# Fitting an antibody to the pollen allergen Lol p 3

How does an antibody grip a surface where acidic and basic side chains lie beside hydrophobic ones and exposed strand backbone? Every polar group it covers gives up water and needs a suitable partner in return. This is the problem posed by a site on Lol p 3, a pollen allergen of the ryegrass Lolium perenne.

Target: TKVDLTVEKGSDAKTLVLNIKYTRPGDTLAEVELRQHGSEEWEPMTKKGNLWEVKSAKPLTGPMNFRFLSKGGMKNVFDEVIPTAFTVGKTYTPEYN

Starting antibody Fv: VH: EVQLVQSGAEVKKPGASVKVSCKASGYTFTRYPMHWVRQAPGQGLEWIGGIRPIFDTTYYRRKFQGRVTMTADTSTSTVYMELSSLRSEDTAVYYCARESDLLPYSWGTIRYWGQGTLVTVSS VL: DVQVTQSPSSLSASVGDRVTITCRSSQSLLLNYGINELSWYLHKPGKAPQLLIYDASNRLSGVPDRFSGSGSGTDFTLTISSLQPEDFATYYCLQHLMYPYTFGQGTKVEIK

Here is the predicted structure of the unmutated complex.
């Protein structure tokens, strides 16, 4: 399974808006979660149209980890994908995707 | 301390429904999926399905699709499994079981188990 | 669906014997970072299943050192290096890479 995460407009220090390209034939994402650097908790992202969003009361701390559950039941975890100082418009790809 | 306490044994007739509860404590209820697993007499363990309370999503083994419904009540930290159109083959001990985050790069390891609920279906 | 097949279905052994149980998956359970989504459980009548080995090779805290897990991809092994009387039980592997989760059919270990 391959993923590419593009940081979209609306993202800032407390908000992450992602366009996620998920490459698994005949399958789509059902659940997306983020875990911040130093955190033990996975935080759900909300699907808004074709984008995934999380809003935080505090600035998000990277490098951020992501895990995915597909509608077909496939599970993946990717470590350290998006840094604290991300660039809007940039696509981030896990190291061994 | 993580604890999963299940409702008591049930005796049902064929064609009826049963609803088993699993009350969770000792952790943030919505953080982890809850699974249901059964074992019929003389048989192995069989995964029935799972529910993630925070996403309100369920996944069921195909053989149970249409007969099983799993729900969560976050106000009481309780998960329910309802199985309808019962048959004698549904006689089994039913377990709820919770995942654990034992490694940062994987998920889905089932670690904590309820005590089991015997459901007997007999005519 | 992922199918998981255990071997043998049952075995008899003496206290002190080395016991080996295998689990074969119909597709690879290996994910990124070298993690295999296959775990081993011990189940005794009247008790809930107990996790022994998670993610192929990691012994859960409190599980005796005589239990070890190995393998990667499609072929996995649970080893009990010196069987003890309390190890009489049925052992299951479980794949948790994708839904539906699937157990092996179980291996009943009987003490001679």

Numbering is sequential along each chain. Structures and outcomes alike are computed, not measured, with each mutant's effect inferred from how a structure prediction model rates the interface. Each mutant is made from and compared with the template, the best design so far, and its mutations carry forward only where stated.

## Mutant 1

Q: What do heavy-chain Arg31→Tyr and Phe55→Asn do?

A: They are predicted to be damaging. In CDR-H1, position 31 trades a salt bridge with target Glu41 for packing on Glu41, Glu43 and Pro44. In CDR-H2, Asn55 hydrogen-bonds to target Glu31 but lacks the ring that covers Glu31, Glu33 and Pro44. Either loss could be responsible.

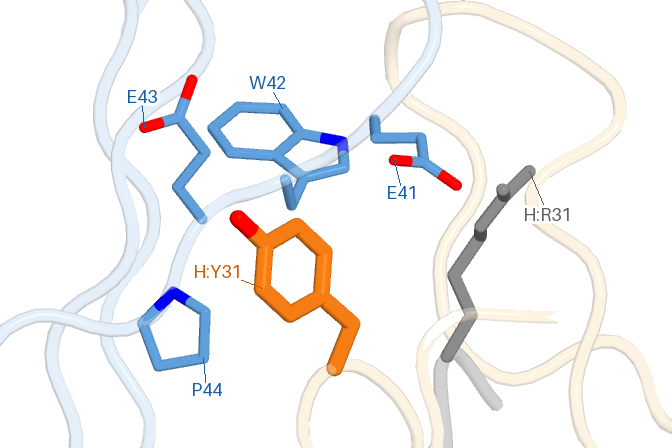
Heavy-chain Arg31→Tyr beside target Glu41, Glu43 and Pro44, with the old side chain gray, the new one orange and the target blue. Here and below, any dashes link polar atoms that lie close in one sampled model; some don't hold up in repeat predictions, and the text doesn't count them.

## Mutant 2

Q: How does heavy-chain Ile54→Thr fare with light-chain Asn32→Pro?

A: The pair is predicted to be tolerated, with little net change. Thr54 in CDR-H2 still rests against target Pro44. Pro32 in CDR-L1 gives up a hydrogen bond to the target Val77 backbone and packing on target Tyr96, suggesting that the asparagine contributes little here.

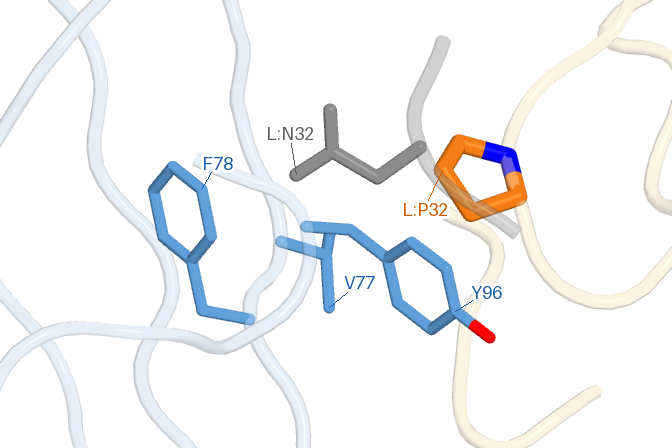
Light-chain Asn32→Pro near target Val77, Phe78 and Tyr96.

## Mutant 3

Q: What follows from heavy-chain Thr57→Asp and Tyr59→Ile in CDR-H2?

A: The combination is predicted to be severely damaging. Asp57 replaces a hydrogen bond to target Glu31 with a nearby like charge. Ile59 only grazes target Leu69 and loses tyrosine's bond to the Ser70 backbone. Repulsion and poorer packing may both contribute.

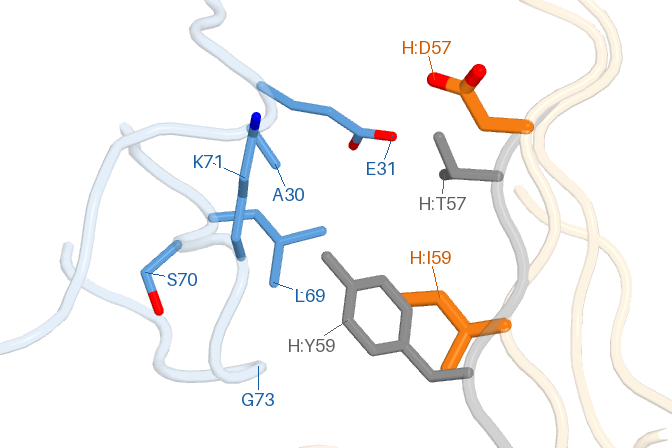
Heavy-chain Thr57→Asp and Tyr59→Ile near target Glu31, Leu69 and Ser70.

## Mutant 4

Q: What happens with heavy-chain Tyr105→Arg and light-chain Asn32→Arg?

A: This mutant is predicted to be advantageous and becomes the template. In CDR-H3, Arg105 turns a hydrogen bond with target Asp79 into a salt bridge. Light-chain Arg32 leaves the target Val77 backbone, bonds to Asn76 and the Thr1 and Tyr96 backbones, and packs against Phe78 and Tyr96. Charge pairing and longer reach are plausible causes, but cannot be separated.

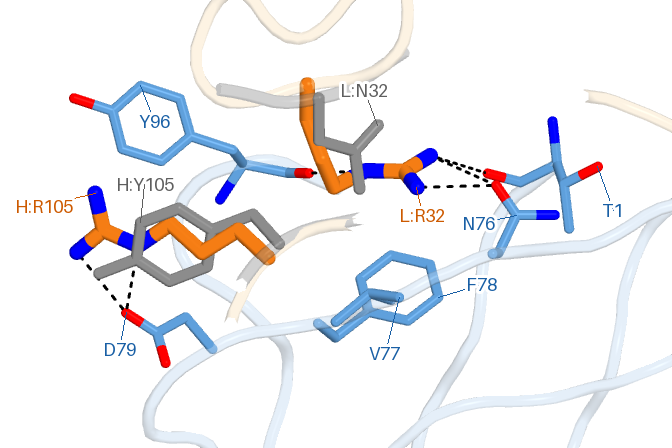
Heavy-chain Tyr105→Arg and light-chain Asn32→Arg with target Thr1, Asn76, Phe78, Asp79 and Tyr96.

## Mutant 5

Q: What about heavy-chain Arg105→Tyr with light-chain Arg32→Pro?

A: Together they are predicted to be damaging. Tyr105 hydrogen-bonds to target Arg35 and Asp79 but cannot form the salt bridge. Pro32, short and unable to donate hydrogen bonds, merely brushes target Val77. Losing the arginine contacts may explain the decline.

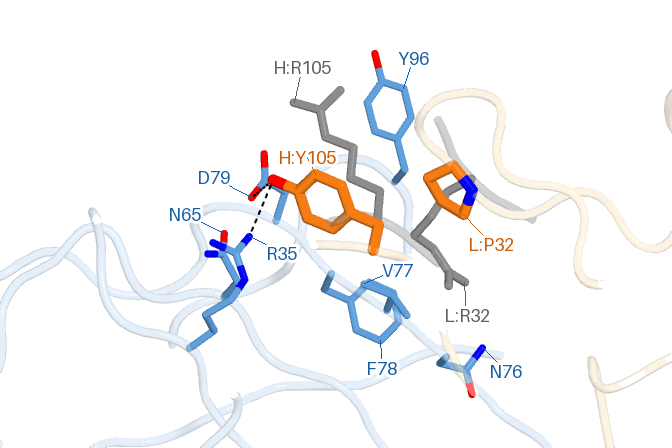
Heavy-chain Arg105→Tyr and light-chain Arg32→Pro near target Arg35, Val77 and Asp79.

## Mutant 6

Q: How do light-chain Arg32→Trp and Leu97→Tyr affect the design?

A: The predicted effect is damaging. Trp32 lies across target Val77, Phe78, Asp79 and Tyr96. In CDR-L3, however, Tyr97 loses leucine's packing on target Met74 and its backbone pairing with Lys75, possibly because the ring fits poorly against the strand.

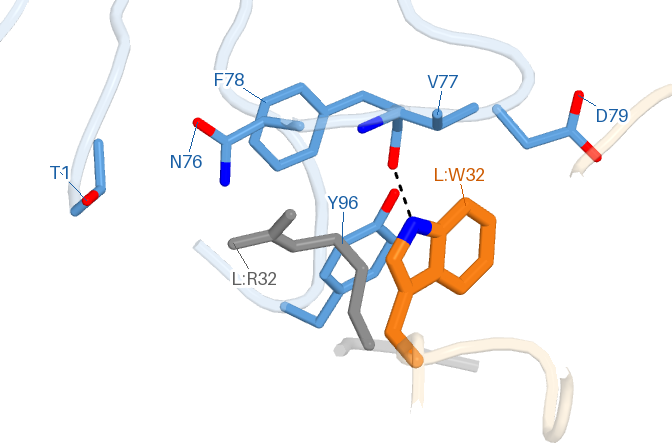
Light-chain Arg32→Trp beside target Val77, Phe78, Asp79 and Tyr96.

## Mutant 7

Q: What comes of heavy-chain Asp101→Leu and Ile110→Leu in CDR-H3?

A: They are predicted to be tolerated. Position 101 exchanges a salt bridge with target Arg67 for packing against Trp42, perhaps an even trade. Position 110 makes no lasting target contact with either side chain.

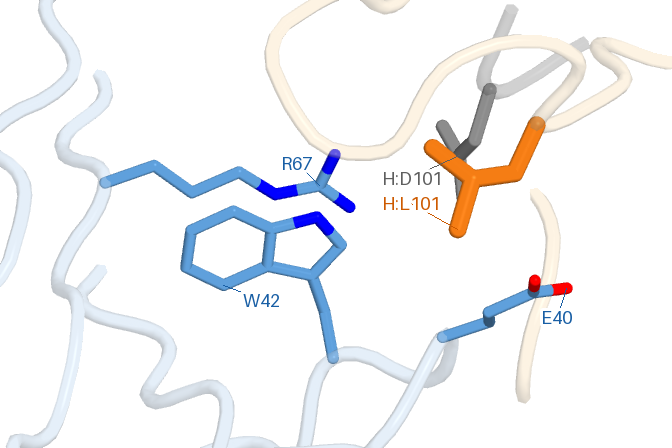
Heavy-chain Asp101→Leu near target Glu40, Trp42 and Arg67.

## Mutant 8

Q: What is the effect of light-chain Leu31→Gly and Tyr101→Leu?

A: The prediction is essentially neutral. Gly31 in CDR-L1 sheds only glancing contacts. Leu101 in CDR-L3 loses a hydrogen bond and packing with target Lys75, but light-chain Tyr99 now leans on that lysine and may compensate.

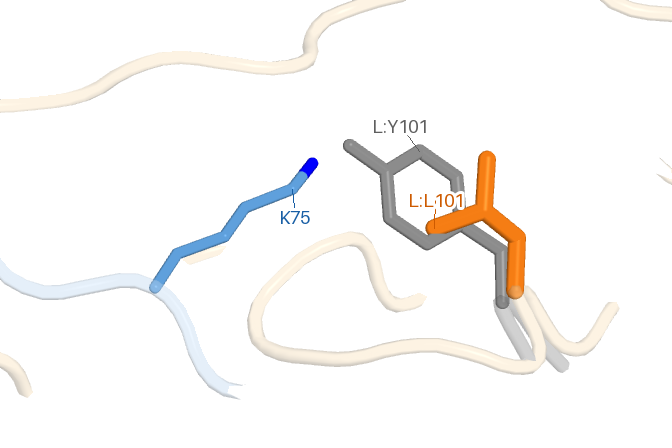
Light-chain Tyr101→Leu beside target Lys75.

## Mutant 9

Q: How does heavy-chain Ile54→Arg fare with light-chain His96→Asp?

A: Predicted to be slightly advantageous, this pair enters the template. Arg54 keeps the packing on target Pro44 and reaches the Trp42 backbone with a hydrogen bond. Asp96 in CDR-L3 binds target Lys75 through its own backbone, as histidine does. The new bond may help, although neither mutation is tested alone.

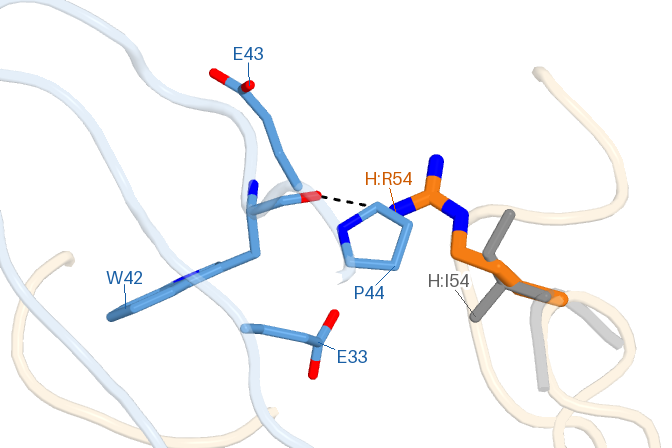
Heavy-chain Ile54→Arg near target Trp42 and Pro44.

## Mutant 10

Q: What do heavy-chain Thr109→Val and light-chain Met98→Gln do?

A: They are predicted to be tolerated. Position 109 in CDR-H3 has no stable target contact either way, and Gln98 in CDR-L3, similar in length to methionine, still touches target Met74. Heavy-chain Arg105 loses its salt bridge without evident net cost.

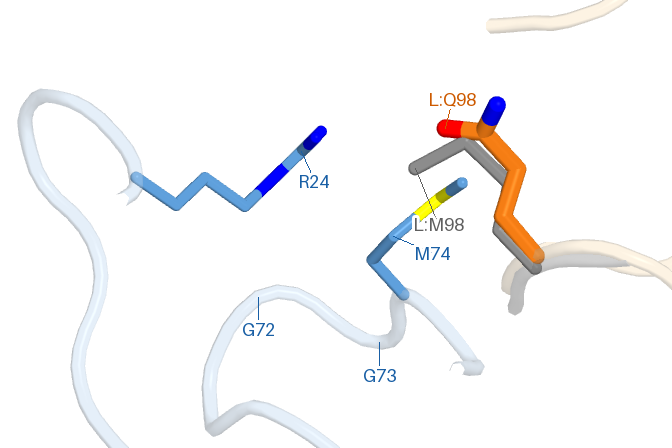
Light-chain Met98→Gln beside target Gly73 and Met74.

## Mutant 11

Q: What results from heavy-chain Asp101→Tyr and light-chain Leu97→Trp?

A: A slightly damaging effect is predicted. Tyr101 replaces the salt bridge to target Arg67 with a hydrogen bond and packs against Trp42 and Arg67. Trp97 retains contact with target Met74 but loses the backbone pairing with Lys75, again suggesting that a ring here disturbs the fit.

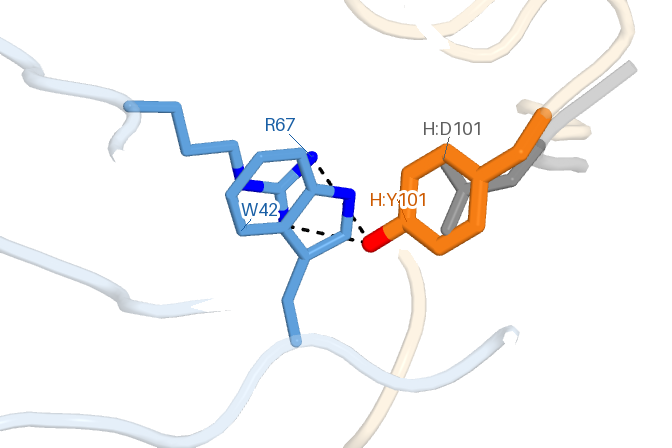
Heavy-chain Asp101→Tyr with target Trp42 and Arg67.

## Mutant 12

Q: What happens with heavy-chain Arg52→His and light-chain Tyr99→Asn?

A: The mutant is predicted to be tolerated. His52 in CDR-H2 still touches target Glu31 but loses the salt bridges to Glu31 and Glu33, perhaps offset by less repulsion from Arg67. Asn99 in CDR-L3 gives up packing on target Leu69 and Gly73 while preserving the backbone bond to Gly73.

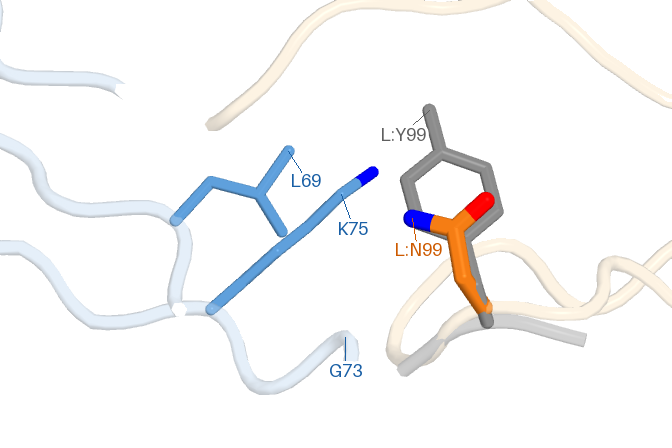
Light-chain Tyr99→Asn near target Leu69, Gly73 and Lys75.

## Mutant 13

Q: How do light-chain Arg32→Asn and Gly34→Asp in CDR-L1 fare?

A: Little change is predicted. Asn32 loses arginine's bonds to the target Val77 and Tyr96 backbones, and position 34 remains without a steady partner. A new salt bridge between heavy-chain Arg54 and target Glu33 may balance the loss.

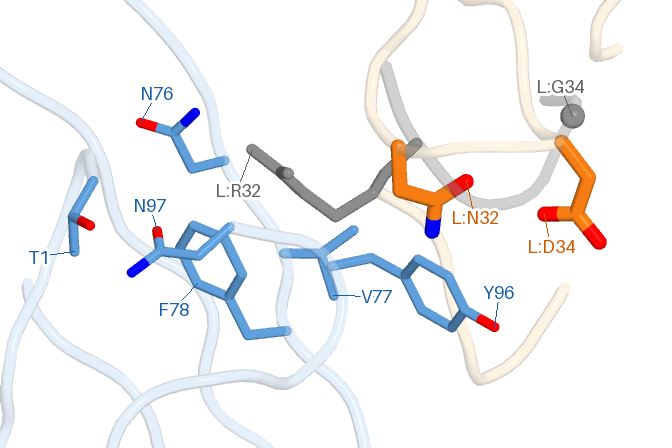
Light-chain Arg32→Asn and Gly34→Asp near target Val77, Phe78 and Tyr96.

## Mutant 14

Q: What follows from heavy-chain Arg105→Tyr and light-chain Arg32→Asn?

A: The pair is predicted to be tolerated. Tyr105 leaves target Asp79 to rest on Arg35, while Asn32 bonds to the target Val77 backbone and touches Tyr96. This reverses mutant 4 without a matching penalty, so the arginines' value may depend on the surrounding sequence. The contacts do not explain why.

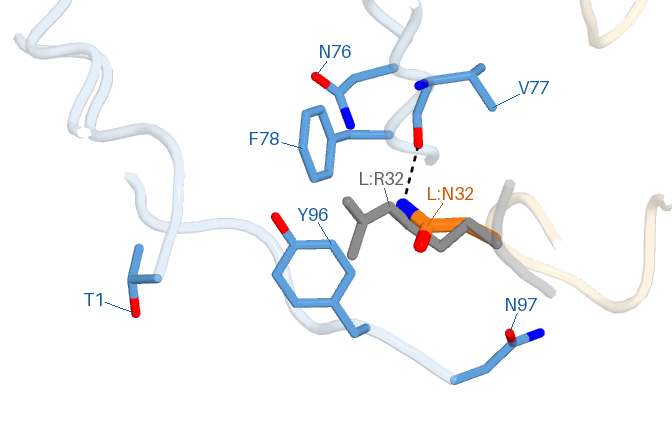
Light-chain Arg32→Asn beside target Val77, Phe78 and Tyr96.

## Mutant 15

Q: What about heavy-chain Pro53→Met with Asp101→Leu?

A: The combination is predicted to be advantageous and is carried forward. Position 53 in CDR-H2 has no lasting target contact before or after, and Leu101 abandons the salt bridge to skim target Glu40, Trp42 and Arg67. Nearby, heavy-chain Arg52 gains contact with target Leu69, and heavy-chain Pro104 with target Glu40 and Trp42. The benefit may therefore come indirectly, through loop shape.

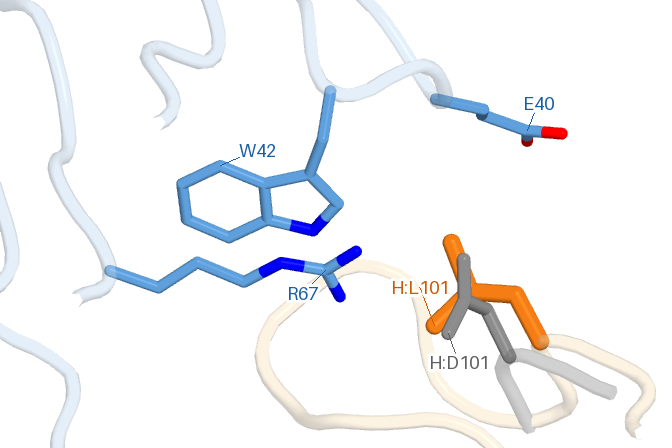
Heavy-chain Asp101→Leu with target Glu40, Trp42 and Arg67.

## Mutant 16

Q: What do heavy-chain Leu101→Val and light-chain Tyr33→His do?

A: They are predicted to be damaging. Neither new residue holds a steady target contact. Leu101 has only marginal contacts to lose, whereas Tyr33 in CDR-L1 covers target Val77, Phe78 and Asp79 and bonds to the Asp79 backbone. Its removal seems the likelier cause, though it is not isolated.

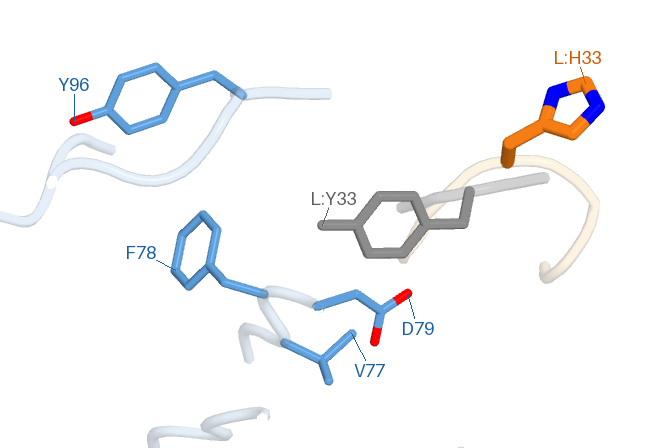
Light-chain Tyr33→His near target Val77, Phe78 and Asp79.

## What this target asks of a binder

Mutant 15 is the best design overall, predicted to be far better than the start, with a confidently modelled interface.

Its sequence: VH: EVQLVQSGAEVKKPGASVKVSCKASGYTFTRYPMHWVRQAPGQGLEWIGGIRMRFDTTYYRRKFQGRVTMTADTSTSTVYMELSSLRSEDTAVYYCARESLLLPRSWGTIRYWGQGTLVTVSS VL: DVQVTQSPSSLSASVGDRVTITCRSSQSLLLRYGINELSWYLHKPGKAPQLLIYDASNRLSGVPDRFSGSGSGTDFTLTISSLQPEDFATYYCLQDLMYPYTFGQGTKVEIK

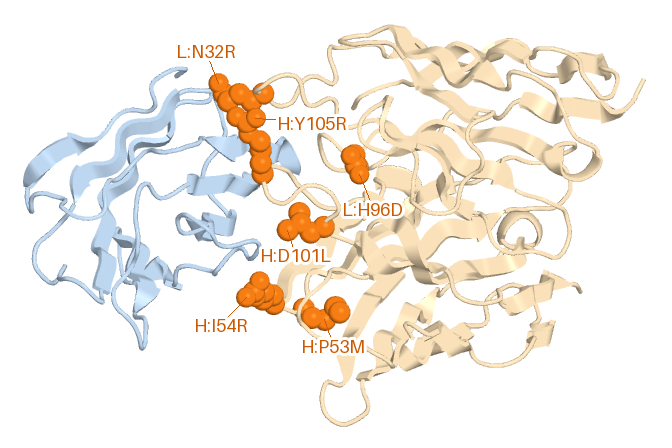
The whole final complex, with the target pale blue, the binder pale orange and side chains that differ from the start as orange spheres.

The predictions favor covering the target strands from Arg67 to Phe78 with hydrophobic side chains and hydrogen bonds to the backbone. Heavy-chain Tyr59 and Trp107 (never varied) and light-chain Tyr33 and Leu97 supply both, while heavy-chain Phe55 lays a ring over target Glu31, Glu33 and Pro44.

Around this core, they favor hydrogen-bond donors and long, basic side chains. Heavy-chain Arg31, Thr57 and Arg105 meet target Glu41, Glu31 and Asp79, and heavy-chain Arg54 and light-chain Arg32 reach the target backbone. Not every salt bridge appears necessary: those at heavy-chain 52 and 105 can be lost in some settings, and the best design pairs heavy-chain Met53 with an uncharged Leu101.

The predictions disfavor mutants that put an acid at heavy-chain 57, add a bulky ring at light-chain 97, or replace heavy-chain Phe55, heavy-chain Tyr59 or light-chain Tyr33 with something smaller. Because the mutations come in pairs, each single-position preference remains an inference.